# Nanobody variants against a ToxN/AbiQ family toxin

The target is a type III toxin-antitoxin system ToxN/AbiQ family toxin from Bacillota.

Target sequence: MTGLNFYVITDEYVKYLHNFDNTVVENKDPINRYFDRKYIGVVFELNEFKYFAPLSSFKNKHRKMKEAIDFIKIGTMAVINLNNMIPVPEGEITYCNIEKQDDMRYRQLLRNEYDICKHKENHIIKNAKSLYNKVTNYNSFIAERCCDFKLLEDKCREWSK

Starting nanobody, numbered sequentially along the chain: EVQLVESGGGLVQPGGSLTLSCAASGFTFSAYKMAWYRQAPGKKRELVAGINYKGYTRYMDSVKGRFTISRDNAKNSVYLQMNSLRAEDTAVYYCAAFYTTGNGYIDYWGQGTLVTVSS

Predicted structure:
Amino acid sequence: MTGLNFYVITDEYVKYLHNFDNTVVENKDPINRYFDRKYIGVVFELNEFKYFAPLSSFKNKHRKMKEAIDFIKIGTMAVINLNNMIPVPEGEITYCNIEKQDDMRYRQLLRNEYDICKHKENHIIKNAKSLYNKVTNYNSFIAERCCDFKLLEDKCREWSK
Amino acid sequence: EVQLVESGGGLVQPGGSLTLSCAASGFTFSAYKMAWYRQAPGKKRELVAGINYKGYTRYMDSVKGRFTISRDNAKNSVYLQMNSLRAEDTAVYYCAAFYTTGNGYIDYWGQGTLVTVSS
């Protein structure tokens, strides 16, 4: 587990998890998005579970939001929602090779986002671990804002069988 | 206008039971996960029990087996059945609703209802 990278996750698996916990973010809005949702990972790993967090485009509303343990800004280009990180089996994830993206503007956007993610790498990983512990071990205030990590681990295990 | 209105709190002896209710309005109740939180004086607000839109539940360890969360989507209501109450269960109990909006979350909170467990 060296270094964060961008990935895409199969629609089938994301829909599967979403069916049990609608805190799981959906991959696409076919009307408003041309590209698959990107995930950053592996942000956290425990036992057989590797966690990936969704990236979303930066919106005007994010300018006023403060960074938090579960919410990390990637400049003014994207945000990482650690509260929505999910466990994904190896067969459902595909590495996103930035340099093989056909759209030149999108390729440059991903390069810029990746550079900032690399600079924030230790912060992202530290926050993911801390968030997991707060949700699963403490039943803390933040727990219901996050995916139900233990439930999703059970469903991930069931999917892999 | 979103409202979450708790009821059912009160004074009860150790070993007793109470049922808390929360009536919701102003949002699509069936799509939200619902939870009960509590806060005792001098302590952090903590999750007691949660129930997601599919009915999956979770409980803090100290209430597991004693408390039961349930929801009724037809009545836009969530309940907490509290049995075998102990002094440490004394707190203000809050109903909360949560929904993810892609890269964030929406939360709504009630005003709370006081539960006092005392001899």
């Amino acid at each position: 587990m060296t270094g964060l990278n961008f990935y895409v996750i199969t629609d089938e698996y994301v829909k599967y998890l979403h069916n049990f916990d609608n805190t799981v973010v959906e991959n696409k809005d076919p009307i408003n998005r041309y590209f698959d949702r990107k995930y950053i990972g592996v942000v956290f790993e425990l036992n057989e579970f590797k966690y990936f967090a969704p990236l979303s485009s930066f919106k005007n509303k994010h300018r006023k939001m403060k960074e938090a343990i579960d919410f990390i800004k990637i400049g003014t280009m994207a945000v990482i929602n650690l509260n929505n990180m999910i466990p994904v089996p190896e067969g459902e994830i595909t590495y996103c090779n930035i340099e093989k993206q056909d759209d030149m503007r999108y390729r440059q956007l991903l390069r810029n986002e990746y550079d900032i993610c690399k600079h924030k790498e230790n912060h992202i990983i530290k926050n993911a671990k801390s968030l997991y512990n707060k949700v699963t071990n403490y039943n803390s205030f933040i727990a219901e804002r996050c995916c139900d990590f233990k439930l999703l681990e059970d469903k991930c295990r069931e999917w892999s069988k | 206008e979103v409202q979450l209105v708790e009821s059912g709190g009160g004074l009860v002896q150790p070993g007793g039971s109470l049922t808390l209710s929360c009536a919701a309005s102003g949002f699509t109740f069936s799509a939200y996960k619902m939870a009960w939180y509590r806060q005792a004086p001098g302590k952090k607000r903590e999750l007691v029990a949660g129930i997601n839109y599919k009915g999956y539940t979770r409980y803090m360890d100290s209430v597991k087996g004693r408390f039961t969360i349930s929801r009724d989507n037809a009545k836009n209501s969530v309940y907490l059945q509290m049995n075998s109450l102990r002094a440490e269960d004394t707190a203000v109990y809050y109903c909360a609703a949560f929904y993810t909006t892609g890269n964030g979350y929406i939360d709504y909170w009630g005003q709370g209802t006081l539960v006092t467990v005392s001899s």

All structures and binding outcomes described here are computed predictions rather than measurements.

## R58I

Mutating the starting nanobody's CDR2 with R58I is predicted to be deleterious. R58 forms salt bridges with target E144 and D148 and hydrogen-bonds to the backbone of target V135. Isoleucine offers only a contact with target Y138, which apparently cannot make up for the lost polar interactions. The starting sequence remains the working design.

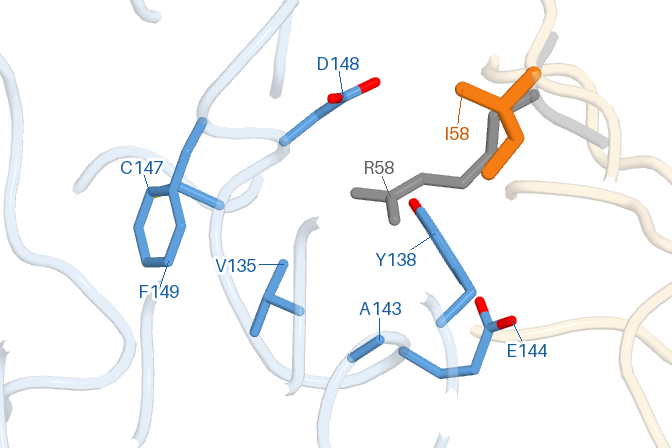
R58I near target V135, Y138, E144 and D148, with the old side chain in gray, the new one in orange and target residues in blue. Throughout, dashed lines are the polar contacts of just the one model drawn; only those that persist from model to model count as bonds in the text.

## R58E

The charge reversal R58E is predicted to be strongly deleterious and is rejected. The candidate cannot be placed reliably on the target. Repulsion is a likely cause, since glutamate would face target E144 and D148, the acidic residues that arginine pairs with.

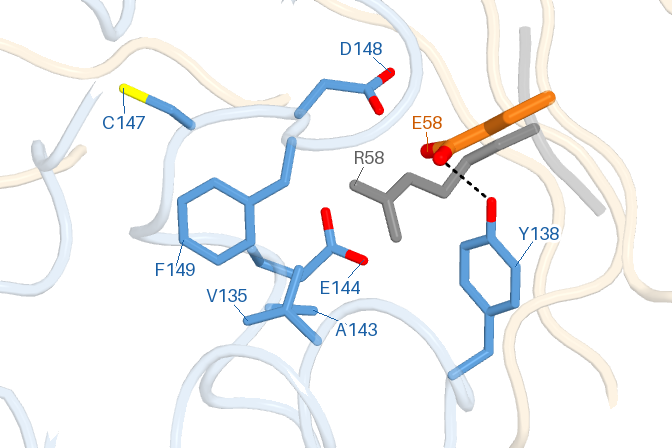
R58E with target V135, E144 and D148.

## A35M

In CDR1, A35M has a strongly deleterious predicted effect. Alanine sits against target E144, and with methionine no dependable binding geometry emerges. There is probably too little room for the longer side chain, and the working design keeps A35.

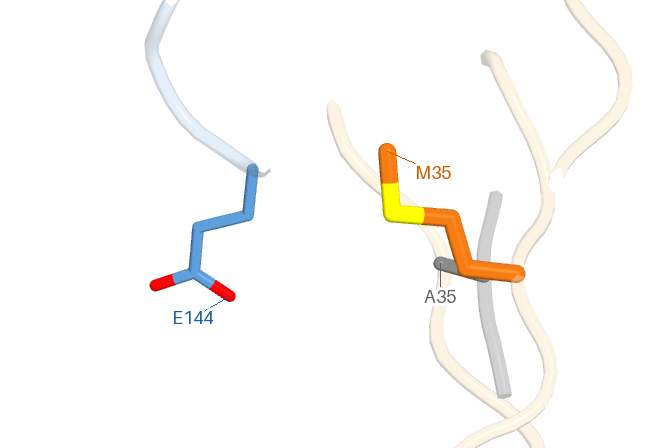
A35M beside target E144.

## N52Y

The CDR2 mutation N52Y is also predicted to be strongly deleterious. N52 hydrogen-bonds to the backbone of target F20, whereas the tyrosine candidate's placement is uncertain. A bulky ring may be unable to fit where the compact amide makes this bond. N52 stays.

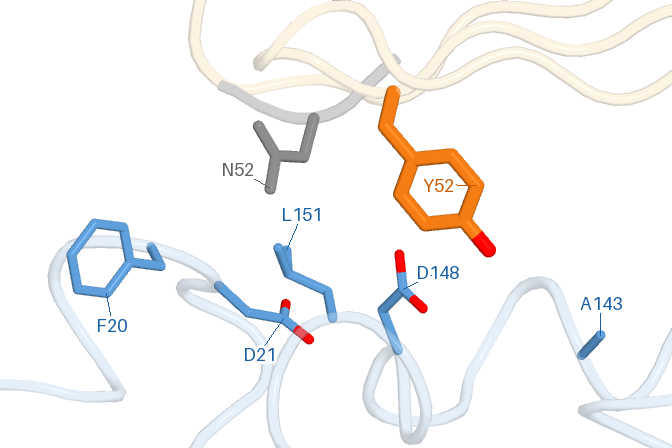
N52Y among target F20, D21, D148 and L151.

## K33S

For K33S, in CDR1, the prediction is strongly deleterious, so lysine is retained. K33 hydrogen-bonds to target T23 and to the backbone of target E144 and C146, linking two separate stretches of the toxin. Serine is presumably too short to span them, and the candidate yields no trustworthy model of the complex.

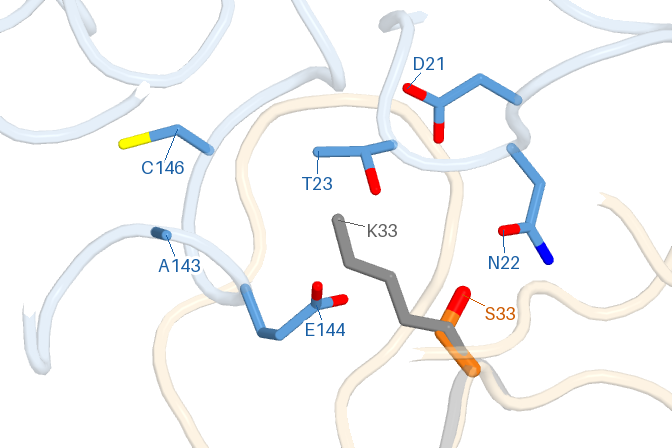
K33S laid onto the earlier design's pose, near target T23, E144 and C146.

## K33S/G102M

Combining K33S with the CDR3 mutation G102M is predicted to be strongly deleterious. G102 only grazes target V25, S56, N81 and N84, and methionine there does not restore a reliable binding mode. Because K33S is already so damaging alone, the effect of G102M cannot be judged. Neither mutation is kept.

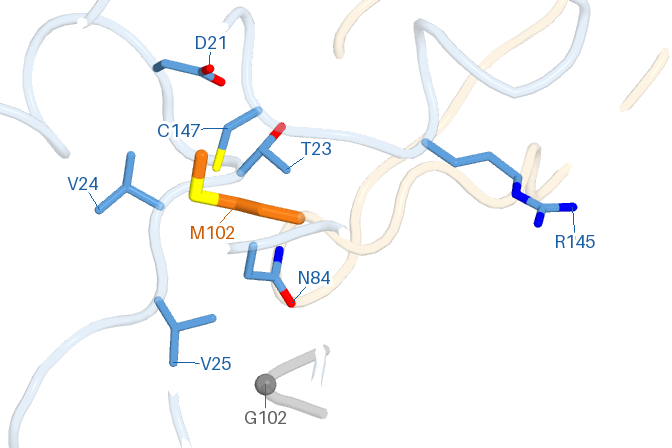
G102M with the variant laid onto the earlier design's pose, near target T23, V25, N84 and R145.

## K33M

K33M is predicted to be deleterious and is set aside. The nanobody adopts a different pose, in which M33 rests against target Y34 instead of bonding to target T23, E144 and C146. Methionine approaches lysine in length but lacks its charged amino group, suggesting that reach alone is insufficient here.

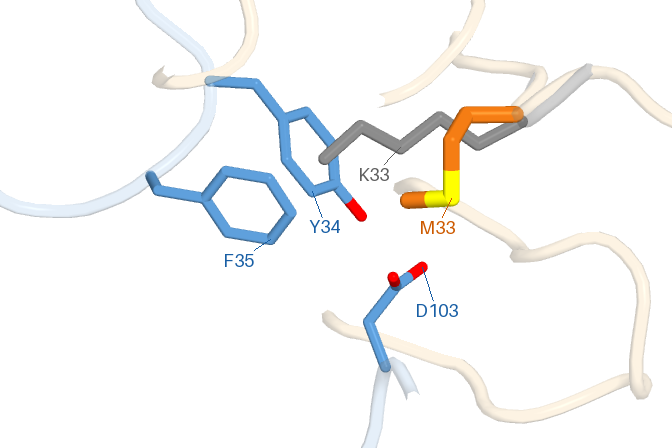
K33M with the old binder laid onto the new pose, near target Y34, F35 and D103.

## Y53K

A deleterious effect is predicted for Y53K in CDR2. Y53 hydrogen-bonds to the backbone of target H18 and N19 and lies against target D21 and N22. Lysine preserves only the N22 contact, and binder N103 also loses its packing against target H62. A long, flexible cation may fit this surface less well than a ring. The working design is still the starting sequence.

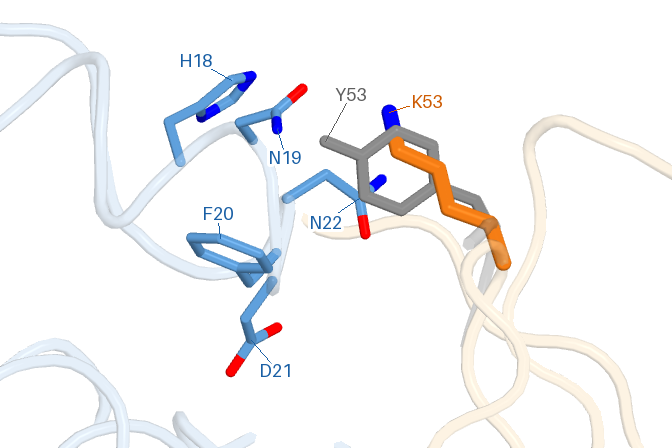
Y53K alongside target H18, N19, D21 and N22.

## A31L/Y53N

Together, A31L and Y53N are predicted to be beneficial, and this candidate becomes the working design. In CDR1, L31 keeps the hydrogen bond that alanine makes through its backbone to target N22. N53 touches target N22 but gives up the tyrosine's other contacts.

Elsewhere, binder F98 and Y105 gain contacts with target F141, while binder A35 and L47 lose theirs with target E144. Binder Y37 switches its hydrogen bond from the F141 backbone to E144. The local contacts do not explain the gain, and neither mutation can be credited separately.

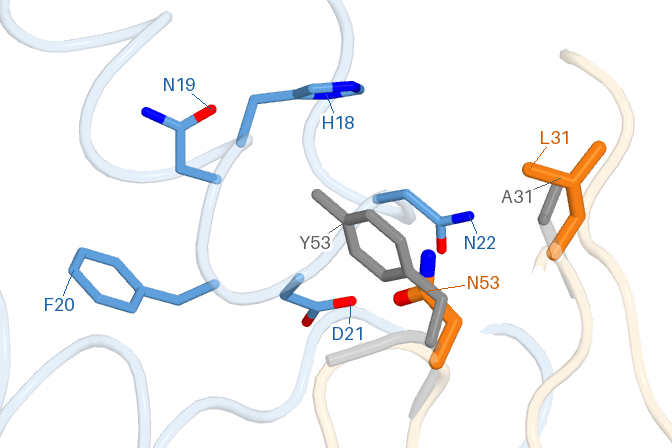
A31L/Y53N near target H18, N19, F20, D21 and N22.

## N103D

The CDR3 mutation N103D is predicted to be beneficial and is carried forward. Before the change, N103 hydrogen-bonds to target H62 and N81 and nestles against target H62, M65 and F71. Aspartate instead forms salt bridges with target K59 and K61, plus a hydrogen bond from its backbone to K61. Adding negative charge near two lysines, with little change in size, plausibly accounts for the gain.

Binder A35, Y37 and L47 also recover their starting contacts, while binder R58 loses its salt bridge to target E144 and binder F98 leaves target F141.

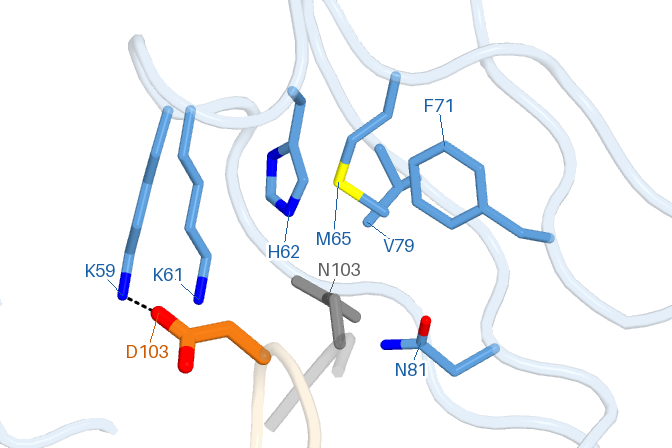
N103D with target K59, K61, H62, M65, F71 and N81.

## R58A

Against the updated working design, R58A is predicted to be strongly deleterious. Here R58 hydrogen-bonds to target N139 and the backbone of target V135. Alanine's side chain can make neither bond, and no well-defined complex results. Arginine is kept, and its long polar side chain seems to matter even without the E144 salt bridge.

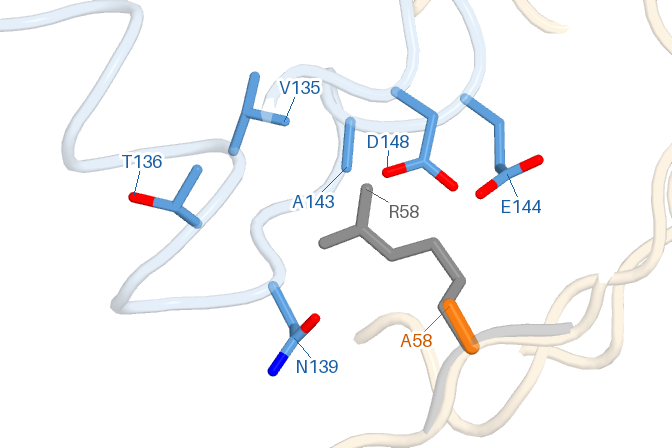
R58A laid onto the earlier design's pose, near target V135, N139, E144 and D148.

## Y59T

Y59T, in CDR2, is predicted to be neutral and is not adopted. Y59 makes only marginal contact with target N139, and threonine has no consistent partner on the toxin. Binder R58 loses its hydrogen bond to N139, which suggests that this particular bond contributes little.

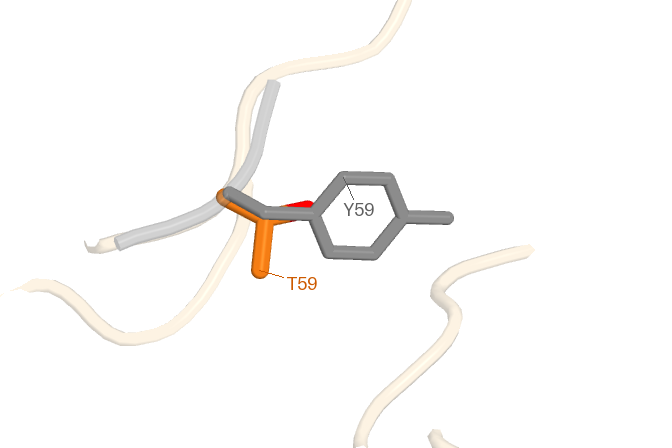
Y59T, with no target residue close enough to be drawn.

## K33R

The charge-preserving mutation K33R is predicted to be deleterious. Arginine keeps the hydrogen bonds to target T23 and the E144 backbone but misses the C146 backbone. Binder A35 and L47 also lose contact with target E144, and binder Y37 trades its bond to target F141 for one to E144. The broader guanidinium group probably fits less precisely than lysine's amino group, and K33 remains.

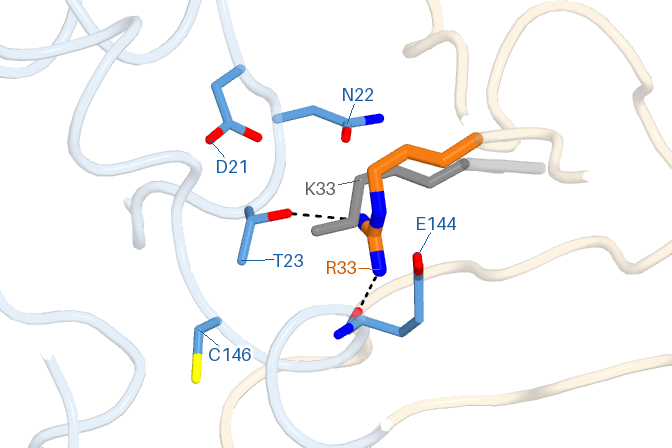
K33R near target T23, E144 and C146.

## G50E

A strongly deleterious outcome is predicted for G50E in CDR2, and the candidate is discarded. G50 lies just within reach of target E144, and glutamate brings a negative charge close to both E144 and D148. Binder K33 loses its bonds to target T23 and C146, and binder A35 its contact with E144. Repulsion, perhaps compounded by crowding, is the likely explanation.

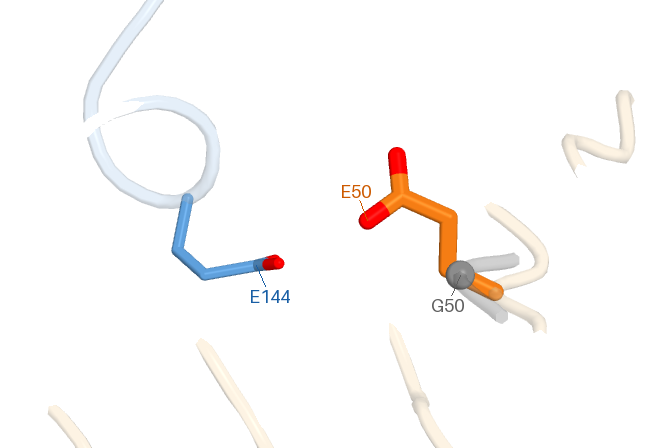
G50E beside target E144.

## N53H

N53H is predicted to be strongly beneficial and joins the working design. Where N53 contacts only target N22, histidine also lies against target D21 and hydrogen-bonds to the backbone of target N19. A compact polar ring seems well suited to providing both packing and hydrogen bonding here.

More distant shifts may contribute too. Binder R45 meets target F141, and binder L47 and the G50 backbone engage target Y138. Meanwhile, binder Y37 and Y56 lose packing against target E144 and K155, respectively, and binder R58 loses its bond to target V135.

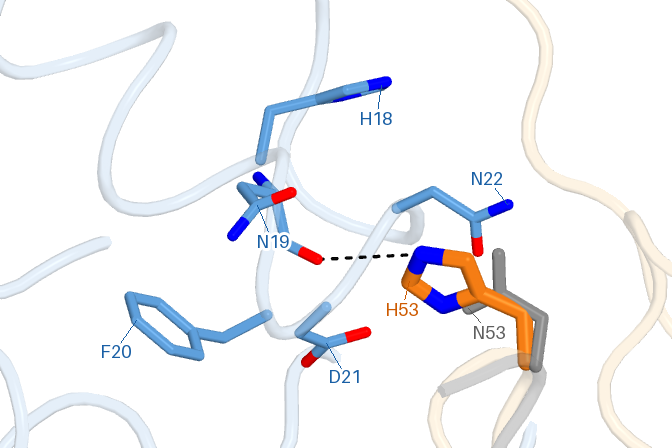
N53H alongside target H18, N19, F20, D21 and N22.

## A31L/Y53H/N103D

The best design overall carries A31L/Y53H/N103D, a combination predicted to be strongly beneficial relative to the start. Its interface is modelled with confidence.

Final sequence: EVQLVESGGGLVQPGGSLTLSCAASGFTFSLYKMAWYRQAPGKKRELVAGINHKGYTRYMDSVKGRFTISRDNAKNSVYLQMNSLRAEDTAVYYCAAFYTTGDGYIDYWGQGTLVTVSS

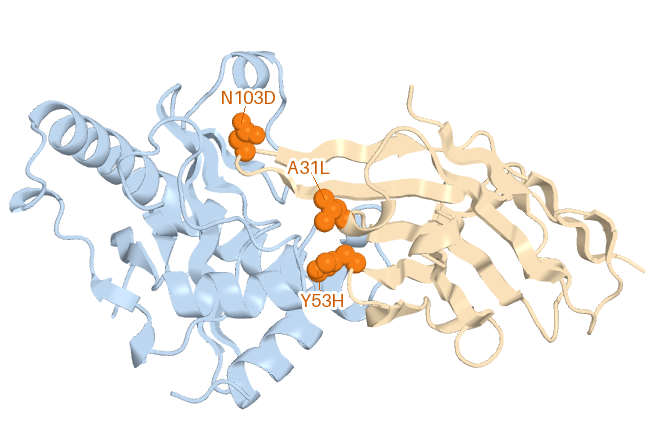
The whole final complex, with the target in pale blue, the binder in pale orange and the A31L/Y53H/N103D side chains as orange spheres.

The predictions favor a binder that complements two oppositely charged regions of the toxin. Around target E144 and D148, they favor lysine at binder position 33 and arginine at 58, with small residues at 35 and 50. Near target K59 and K61, they favor aspartate at 103. Along target N19 to N22, the preferred side chains are compact and able to bond to the backbone: asparagine at 52 and histidine at 53. Binder framework residues Y37, R45 and W109 also surround target F141, although no mutation tests their importance.

The changes to avoid, by these predictions, are acidic side chains at binder position 50 or 58, short nonpolar ones at 58, added bulk at 35 or 52, lysine at 53, and replacement of K33, even by arginine.